# Mutating a minibinder against a DUF1993 domain-containing protein

The target is a DUF1993 domain-containing protein from Sordariomycetidae.

Target sequence: MPAITAFDVSIDLFLRGLRSLKGMLAKAYSHRTDATEVAAKVPENVTFNVQCCVNLAIGGLGLLTATQQESPVWSNDDKSLEKVIASVDQTIALLEGGAKPADLDDVEGRTLEVTYGNGQTAMWGGREYILGYGIPNFMFHLCMVYSNLQSHGVEVGKMDYLLPFMAGMAPNP

Starting binder sequence: MKSVIERFKDLLDEYGDEFYDFYESFKEIFKEYLGDEVEGKSLDELIEKSEENKAFKLMYEVFLQVVIESFEARKRRQ

Here is the predicted structure of the unmutated complex.
């Protein structure tokens, strides 16, 4: 079996997670009254966590490929579900076009300068960044979107979350 | 850049029943995700439903992406 690559556990994982995010958000287009209100203006505890997922994916792309990437500017006045999903779609497209597996072949030997939201910086090894910051932070915020959508009455289930991560499975003959 | 549906149709054109049967296996496995009403529906009927219903469109496209990637992974291993 082929070895798990840095790309598999970073860019590809983020792509799967962004598609999970998109699928869960789509459930807010339900015609139930509570869900309709969520579609008109996505609650802040949902949009905050979506922003975190998007920013982590874009930041990860830039750090891991040594390229300059710009995070989207999120307007509080423009939080319709359509606009939130469009931002997720734009991030998916950016990641799909932004890296090939070979671009990350040497990431384990790199040292990355990570800038935090407060402007402070720290140096990470590439392996340590992926395992200790990228994955757990992205997954935390993704799960918070799941939980917060449920708390607002959106009917998300475990399979909505999990399905995009299952890409590559083979059904038994 | 091709849409997921266009990419799905390209694979159907290239692989015919092999790909269609693979897709139908996935439809059965994930029918709870898709909703029981998709059982027995043709590809054209589901595409039409996706054009009329935003929630279904987004969900169906996520599902089709999984089918495409899973089939491509299977072909690489053969």
């Amino acid at each position: 079996m082929p070895a798990i690559t840095a790309f598999d556990v970073s860019i590809d994982l983020f792509l799967r997670g962004l598609r999970s995010l998109k699928g869960m958000l789509a459930k807010a287009y339900s015609h139930r009254t509570d869900a309709t209100e969520v579609a008109a203006k996505v609650p802040e505890n949902v949009t905050f966590n979506v922003q975190c997922c998007v920013n982590l994916a874009i930041g990860g792309l830039g750090l891991l490929t040594a390229t300059q990437q710009e995070s989207p500017v999120w307007s509080n006045d423009d939080k319709s579900l359509e606009k939130v999903i469009a931002s997720v779609d734009q991030t998916i497209a950016l990641l799909e076009g932004g890296a090939k597996p070979a671009d990350l072949d040497d990431v384990e030997g790199r040292t990355l300068e990570v800038t935090y939201g407060n402007g402070q910086t720290a140096m990470w090894g590439g392996r340590e960044y992926i395992l200790g910051y990228g994955i757990p932070n992205f997954m935390f915020h993704l799960c918070m979107v799941y939980s917060n959508l449920q708390s607002h009455g959106v009917e998300v289930g475990k399979m909505d979350y999990l399905l995009p991560f299952m890409a590559g499975m083979a059904p038994n003959p | 850049m091709k849409s997921v549906i266009e990419r799905f149709k390209d694979l159907l054109d290239e692989y015919g029943d092999e790909f269609y049967d693979f897709y139908e296996s996935f439809k059965e496995i994930f029918k709870e995700y898709l909703g029981d009403e998709v059982e027995g529906k043709s590809l054209d009927e589901l595409i039409e439903k996706s054009e009329e219903n935003k929630a279904f469109k987004l969900m169906y496209e996520v599902f089709l992406q999984v089918v495409i990637e899973s089939f491509e992974a299977r072909k690489r291993r053969q």

All structures and binding outcomes here come from computation, not from measurement.

## Trial 1

What do p.Phe26Thr and p.Ala73Lys do to the starting binder?

The pair is predicted to be harmful, so the starting design stays. Binder Phe26, in helix 2, originally rests on the target's Met169 and Pro171, while Ala73, in helix 4, grazes target Gly168. The mutant cannot be placed reliably on the target, so contacts cannot explain the loss.

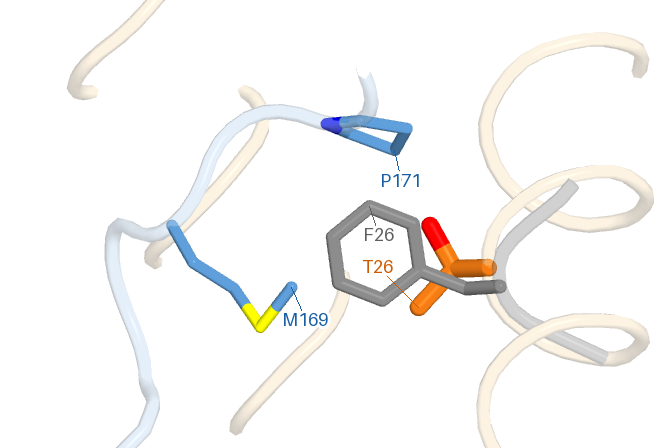
p.Phe26Thr near target Met169 and Pro171, with the old side chain gray, the new one orange and target residues blue. Only one of the repeated predictions is pictured each time, with dashes for its possible hydrogen bonds; the text follows the consensus of the predictions, so the two can differ.

## Trial 2

How does the starting design respond to p.Val62Met with p.Ser70Gly?

Computed binding goes down, and both mutations are dropped. In the binder's helix 4, Val62 lies lightly against target Arg19, Gly23 and Pro164, and Ser70 hydrogen-bonds to the backbone of target Gly168. Glycine lacks serine's hydroxyl and methionine needs more room than valine, but the mutant's placement is too uncertain to confirm either explanation.

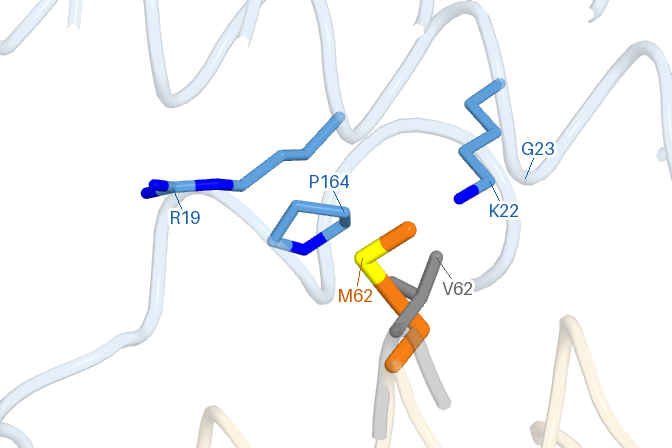
p.Val62Met beside target Arg19, Lys22, Gly23 and Pro164.

## Trial 3

What happens when helix 4 takes p.Met59Lys and p.Val66Phe?

Predicted binding is much stronger, and this becomes the best design so far. Binder Met59 leans on target Lys27; lysine adds contact with target Ala26 and a salt bridge to Asp160, despite Lys27's like charge. Binder Val66 meets target Leu163 and Ala167, and phenylalanine extends to Met166 and Met169, while binder Phe30 loses its contacts in this area. The ring plausibly suits this hydrophobic patch, though the mutations' shares cannot be separated.

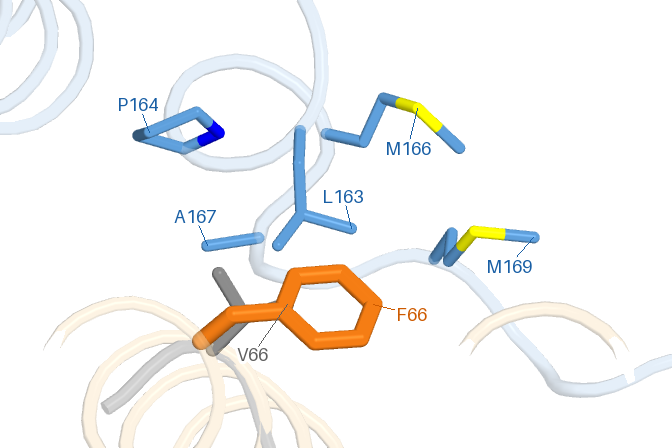
p.Val66Phe among target Leu163, Met166, Ala167 and Met169.

## Trial 4

What follows from p.Leu58Gln together with p.Lys59Met?

The combination is predicted to be strongly deleterious and is discarded. Binder Leu58 sits against target Ala26, Tyr29 and Ile85; glutamine gains a hydrogen bond to target Lys22 but leaves Tyr29. Methionine at 59 gives up the Asp160 salt bridge and only brushes Ala26. A polar amide on a largely nonpolar surface may be costly, as may the lost charge pair.

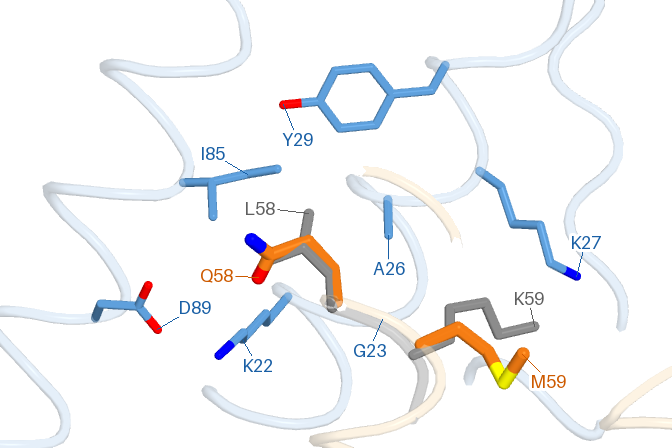
p.Leu58Gln and p.Lys59Met near target Lys22, Ala26, Lys27, Tyr29 and Ile85.

## Trial 5

How do p.Phe22Ile and p.Ala73Gly affect the best design so far?

This mutant is expected to be a much weaker binder and is set aside. Isoleucine at 22, in helix 2, touches target Pro171 as phenylalanine does, and glycine at 73 loses alanine's faint contact with target Gly168. These small changes hardly explain the drop. Glycine may loosen helix 4, or the ring may help support the binder's fold.

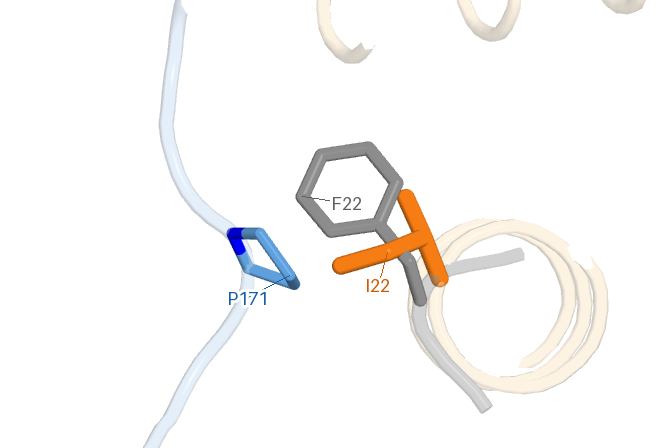
p.Phe22Ile next to target Pro171.

## Trial 6

What is the effect of p.Lys59Gln and p.Glu61Gln?

The pair is predicted to be neutral and is not adopted. Binder Gln59 loses the salt bridge to target Asp160, but also the repulsion from target Lys27. At binder position 61, a salt bridge to target Lys22 becomes a hydrogen bond. Neither bridge appears essential, which hints that Phe66 matters more in trial 3, and Leu58 in trial 4.

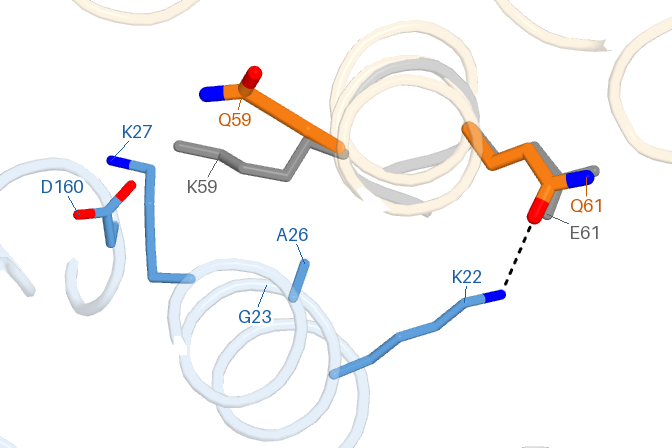
p.Lys59Gln and p.Glu61Gln near target Lys22, Lys27 and Asp160.

## Trial 7

What if p.Phe22Ile is paired with p.Val62Gly?

Computed binding goes down sharply, so neither is kept. Binder Ile22 again retains target Pro171. Val62's contact with target Lys22 vanishes with glycine, and binder Leu58 and Lys59 lose target Ile85 and Ala26, respectively. A gap in the middle of helix 4's binding face could be responsible, but p.Phe22Ile, shared with trial 5, is also suspect.

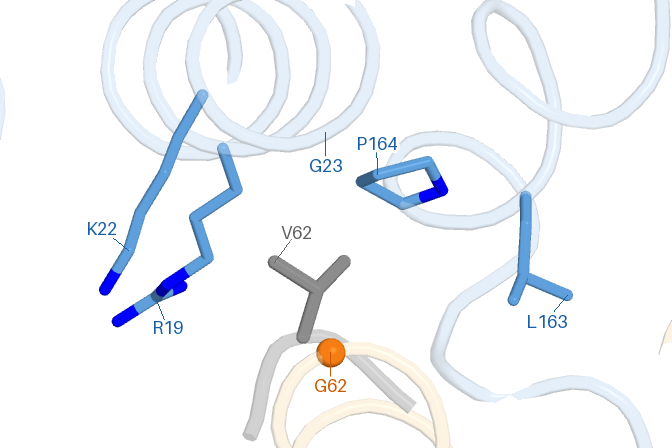
p.Val62Gly beside target Arg19, Lys22, Gly23, Leu163 and Pro164.

## Trial 8

Do p.Arg7Lys and p.Tyr20Phe change anything?

They are predicted to be harmless but bring no gain, and the best design so far stands. Either basic residue at position 7, in helix 1, only skims target Glu96. Neither ring at position 20, in helix 2, makes lasting contact with the target. Conservative swaps outside the main interface probably have little to alter.

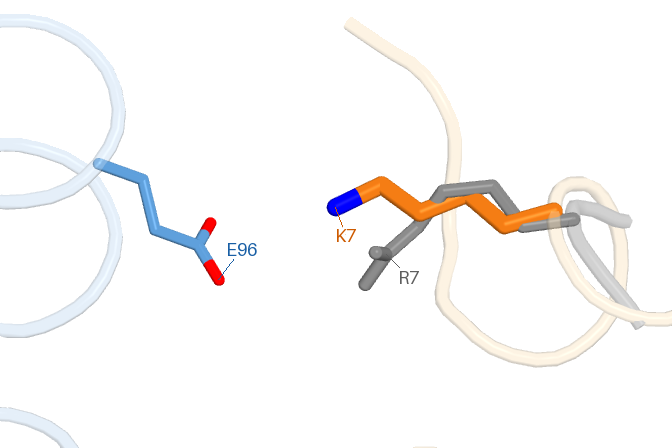
p.Arg7Lys near target Glu96.

## Trial 9

How does the design fare with p.Phe26Asn and p.Arg77Ser?

Predicted binding is weaker, and the mutations are left behind. Binder Asn26 loses phenylalanine's contacts with target Met169 and Pro171, and Ser77, near the end of helix 4, loses arginine's slight touch on target Gly168. Binder Phe66 and Ser70 also lose some contact with this terminal loop of the target. A looser hold on it may explain the result, with neither mutation isolated.

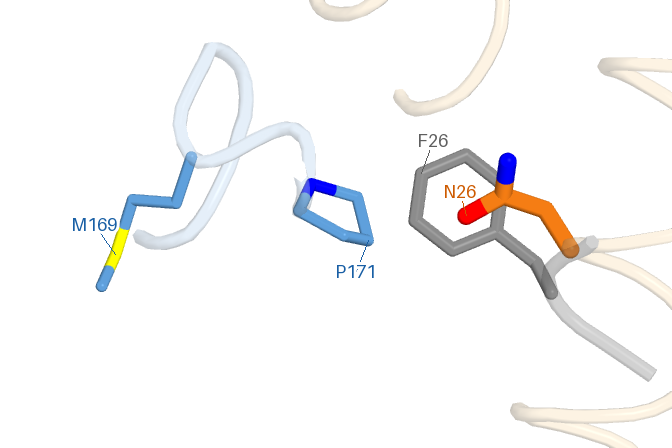
p.Phe26Asn near target Met169 and Pro171.

## Trial 10

What does p.Lys54Phe do alone?

It is predicted to be beneficial and joins the best design so far. Binder Lys54, in helix 4, lies along target Tyr29 and forms a salt bridge with Glu82. Phenylalanine gives up the bridge, keeps Tyr29 and adds target Ile85. A broad ring spanning these hydrophobic side chains seems worth more than the charge pair.

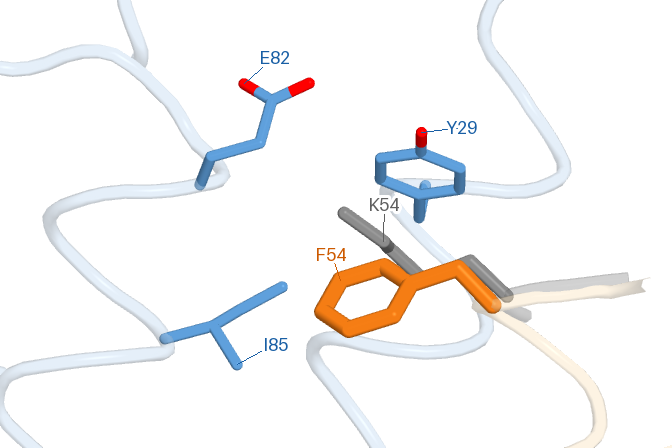
p.Lys54Phe with target Tyr29, Glu82 and Ile85.

## Trial 11

What comes of p.Leu58Ala with p.Phe66Asn?

Computed binding goes down, so Leu58 and Phe66 stay. Binder Ala58 still meets target Lys22 and Ile85 but no longer Ala26. Binder Asn66 hydrogen-bonds to the backbone of target Leu163, yet loses the ring's reach to Met166 and Met169. The new bond apparently cannot repay the nonpolar contact lost across both positions.

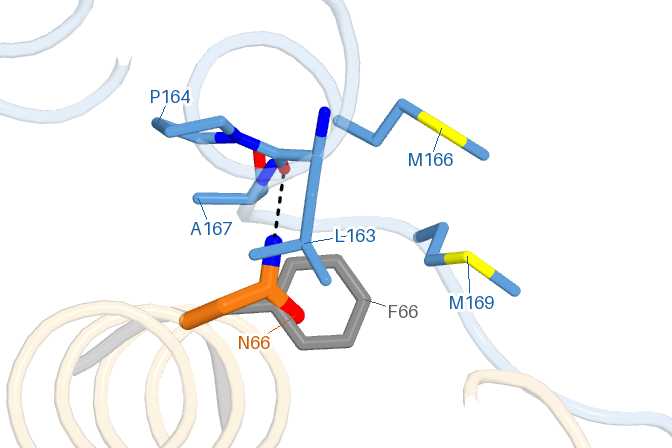
p.Phe66Asn among target Leu163, Met166, Ala167 and Met169.

## Trial 12

What happens with p.Phe26Gln by itself?

The mutation is predicted to be neutral and is not carried forward. Binder Phe26 covers target Met169, Ala170 and Pro171, whereas glutamine hydrogen-bonds to the Pro171 backbone. Neighboring binder residues find new partners along the same loop, which suggests that it can adjust. The ring looks dispensable, so its loss alone may not explain trials 1 and 9.

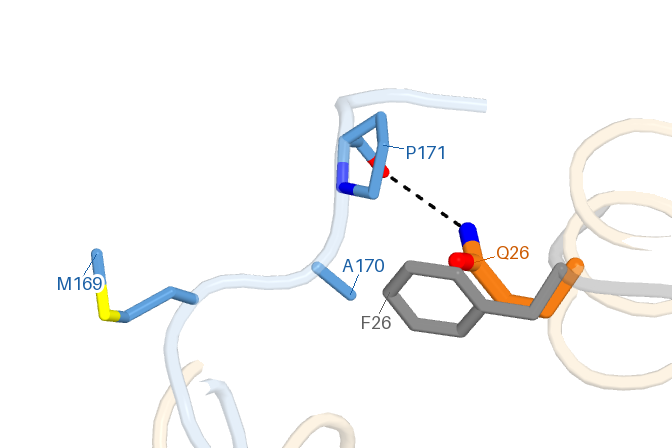
p.Phe26Gln beside target Met169, Ala170 and Pro171.

## Trial 13

How does p.Val62Met behave without a second mutation?

It is predicted to be very harmful, and valine remains. Binder Val62 nestles against target Arg19 and Lys22, but no trustworthy arrangement of the complex emerges with methionine. Read alongside trials 2 and 7, this suggests a snug space that methionine overfills and glycine leaves empty.

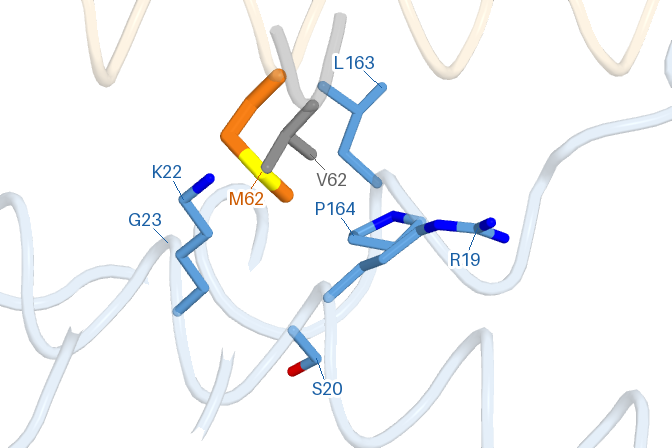
p.Val62Met near target Arg19, Lys22, Gly23, Leu163 and Pro164.

## Trial 14

What do p.Phe26Lys and p.Asp36Glu do together?

The mutant is expected to be a stronger binder and becomes the best design so far. Binder Lys26 leaves target Met169, Ala170 and Pro171 and just reaches Asn172 and Pro173. Position 36, in a binder loop, stays clear of the target with either acid. Elsewhere, helix 2 releases Pro171, and binder Glu69 gains a salt bridge to target Arg16. The benefit may be indirect, and neither mutation can be credited alone.

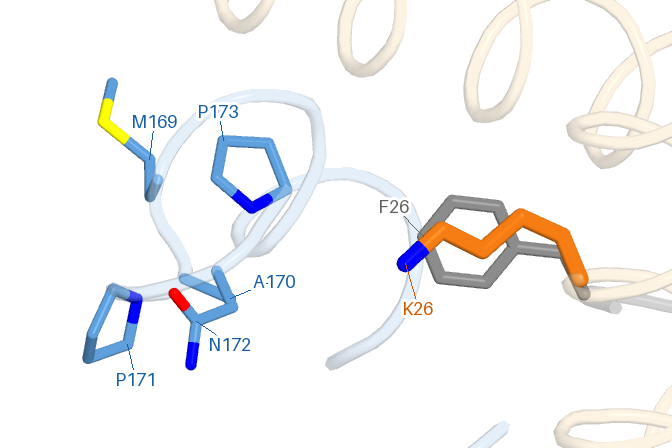
p.Phe26Lys along the target loop from Met169 to Pro173.

## Trial 15

What results from p.Ala55Leu and p.Arg77His?

Predicted binding is far weaker, and both are rejected. Binder Arg77 by now hydrogen-bonds to the backbone of target Gly168, Ala170 and Pro171 and rests on Pro173; the shorter histidine holds none of these. Binder Ala55 only grazes target Ala26, Tyr29 and Ser30, while leucine presses on Tyr29, which binder Phe54 loses. Lost hydrogen bonds, crowding or both could be the cause.

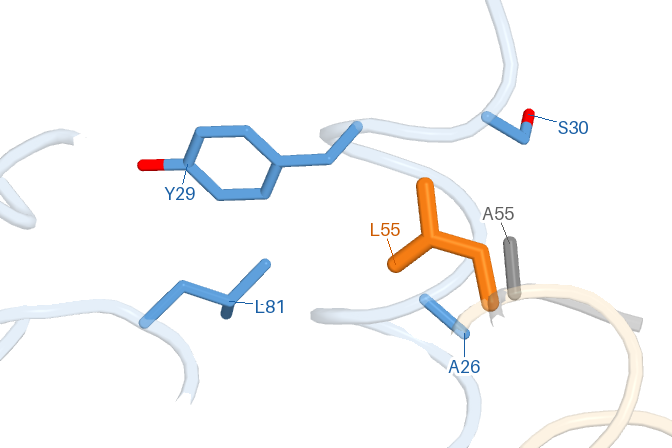
p.Ala55Leu near target Ala26, Tyr29, Ser30 and Leu81.

## Trial 16

What is the effect of p.Phe54Leu?

Computed binding goes down steeply, so the phenylalanine is retained. Leucine keeps target Tyr29 but loses Ile85, and binder Lys59 loses target Gly23. Hydrophobicity alone seems insufficient here; the ring's size and flat shape may be what lets it touch both Tyr29 and Ile85.

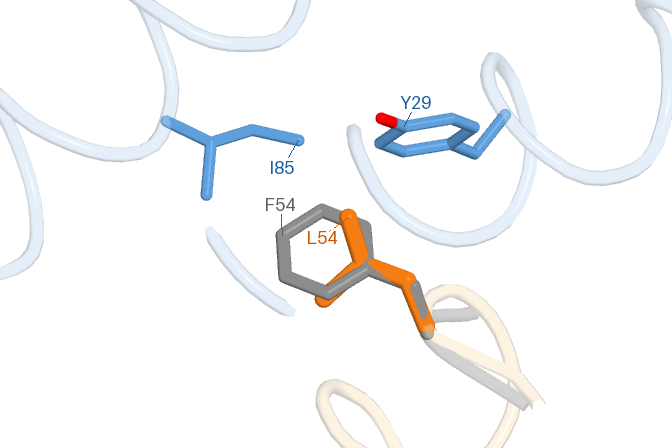
p.Phe54Leu beside target Tyr29 and Ile85.

## Trial 17

How does p.Phe54Glu compare with the best design so far?

It is predicted to be deleterious and is not kept. Glutamate touches target Tyr29 without reaching Ile85, and binder Val62 loses target Arg19. Lysine, leucine and glutamate all miss Ile85, which supports the value of that contact. The contacts do not explain why glutamate costs less than leucine.

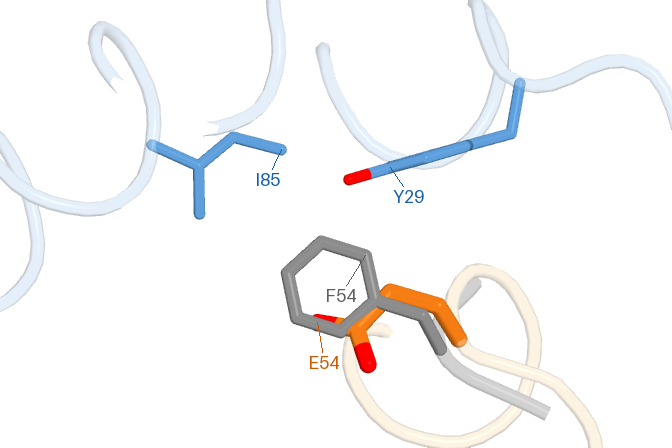
p.Phe54Glu beside target Tyr29 and Ile85.

## The overall best design

The design from trial 14 is the best overall, carrying p.Phe26Lys, p.Asp36Glu, p.Lys54Phe, p.Met59Lys and p.Val66Phe. Its predicted binding is much stronger than that of the start, and its interface is modelled with confidence.

Final binder sequence: MKSVIERFKDLLDEYGDEFYDFYESKKEIFKEYLGEEVEGKSLDELIEKSEENFAFKLKYEVFLQFVIESFEARKRRQ

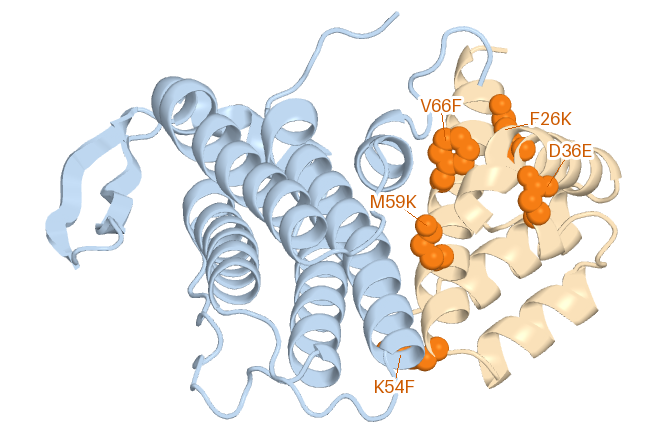
The whole final complex, with the target pale blue, the binder pale orange and side chains that differ from the start as orange spheres.

## What this target wants from a binder

The predictions favor an interface carried by helix 4, with aromatic side chains on two hydrophobic patches. Binder Phe54 spans target Tyr29 and Ile85, with Leu58 alongside on Ala26 and Ile85. Binder Phe66 covers target Leu163, Met166 and Ala167, while Phe30 and Tyr33, never mutated here, meet Met159 and Leu163. Between the patches, a compact valine at 62 fits against target Arg19 and Lys22.

Polar contacts complete the modelled interface. Binder Ser70 and the long Arg77 hydrogen-bond to the backbone of the target's terminal loop, and the untested Glu69 pairs with target Arg16 and Arg19. Binder Lys59 and Glu61 form salt bridges but together tolerate glutamine, and position 26 accepts a long polar side chain.

The predictions argue most directly against methionine at 62 and leucine or glutamate at 54. With less certainty, because these were tried only in pairs, they also disfavor glycine in helix 4, smaller or polar residues at 58 and 66, isoleucine at 22, threonine or asparagine at 26, leucine at 55, lysine at 73 and a shorter side chain at 77.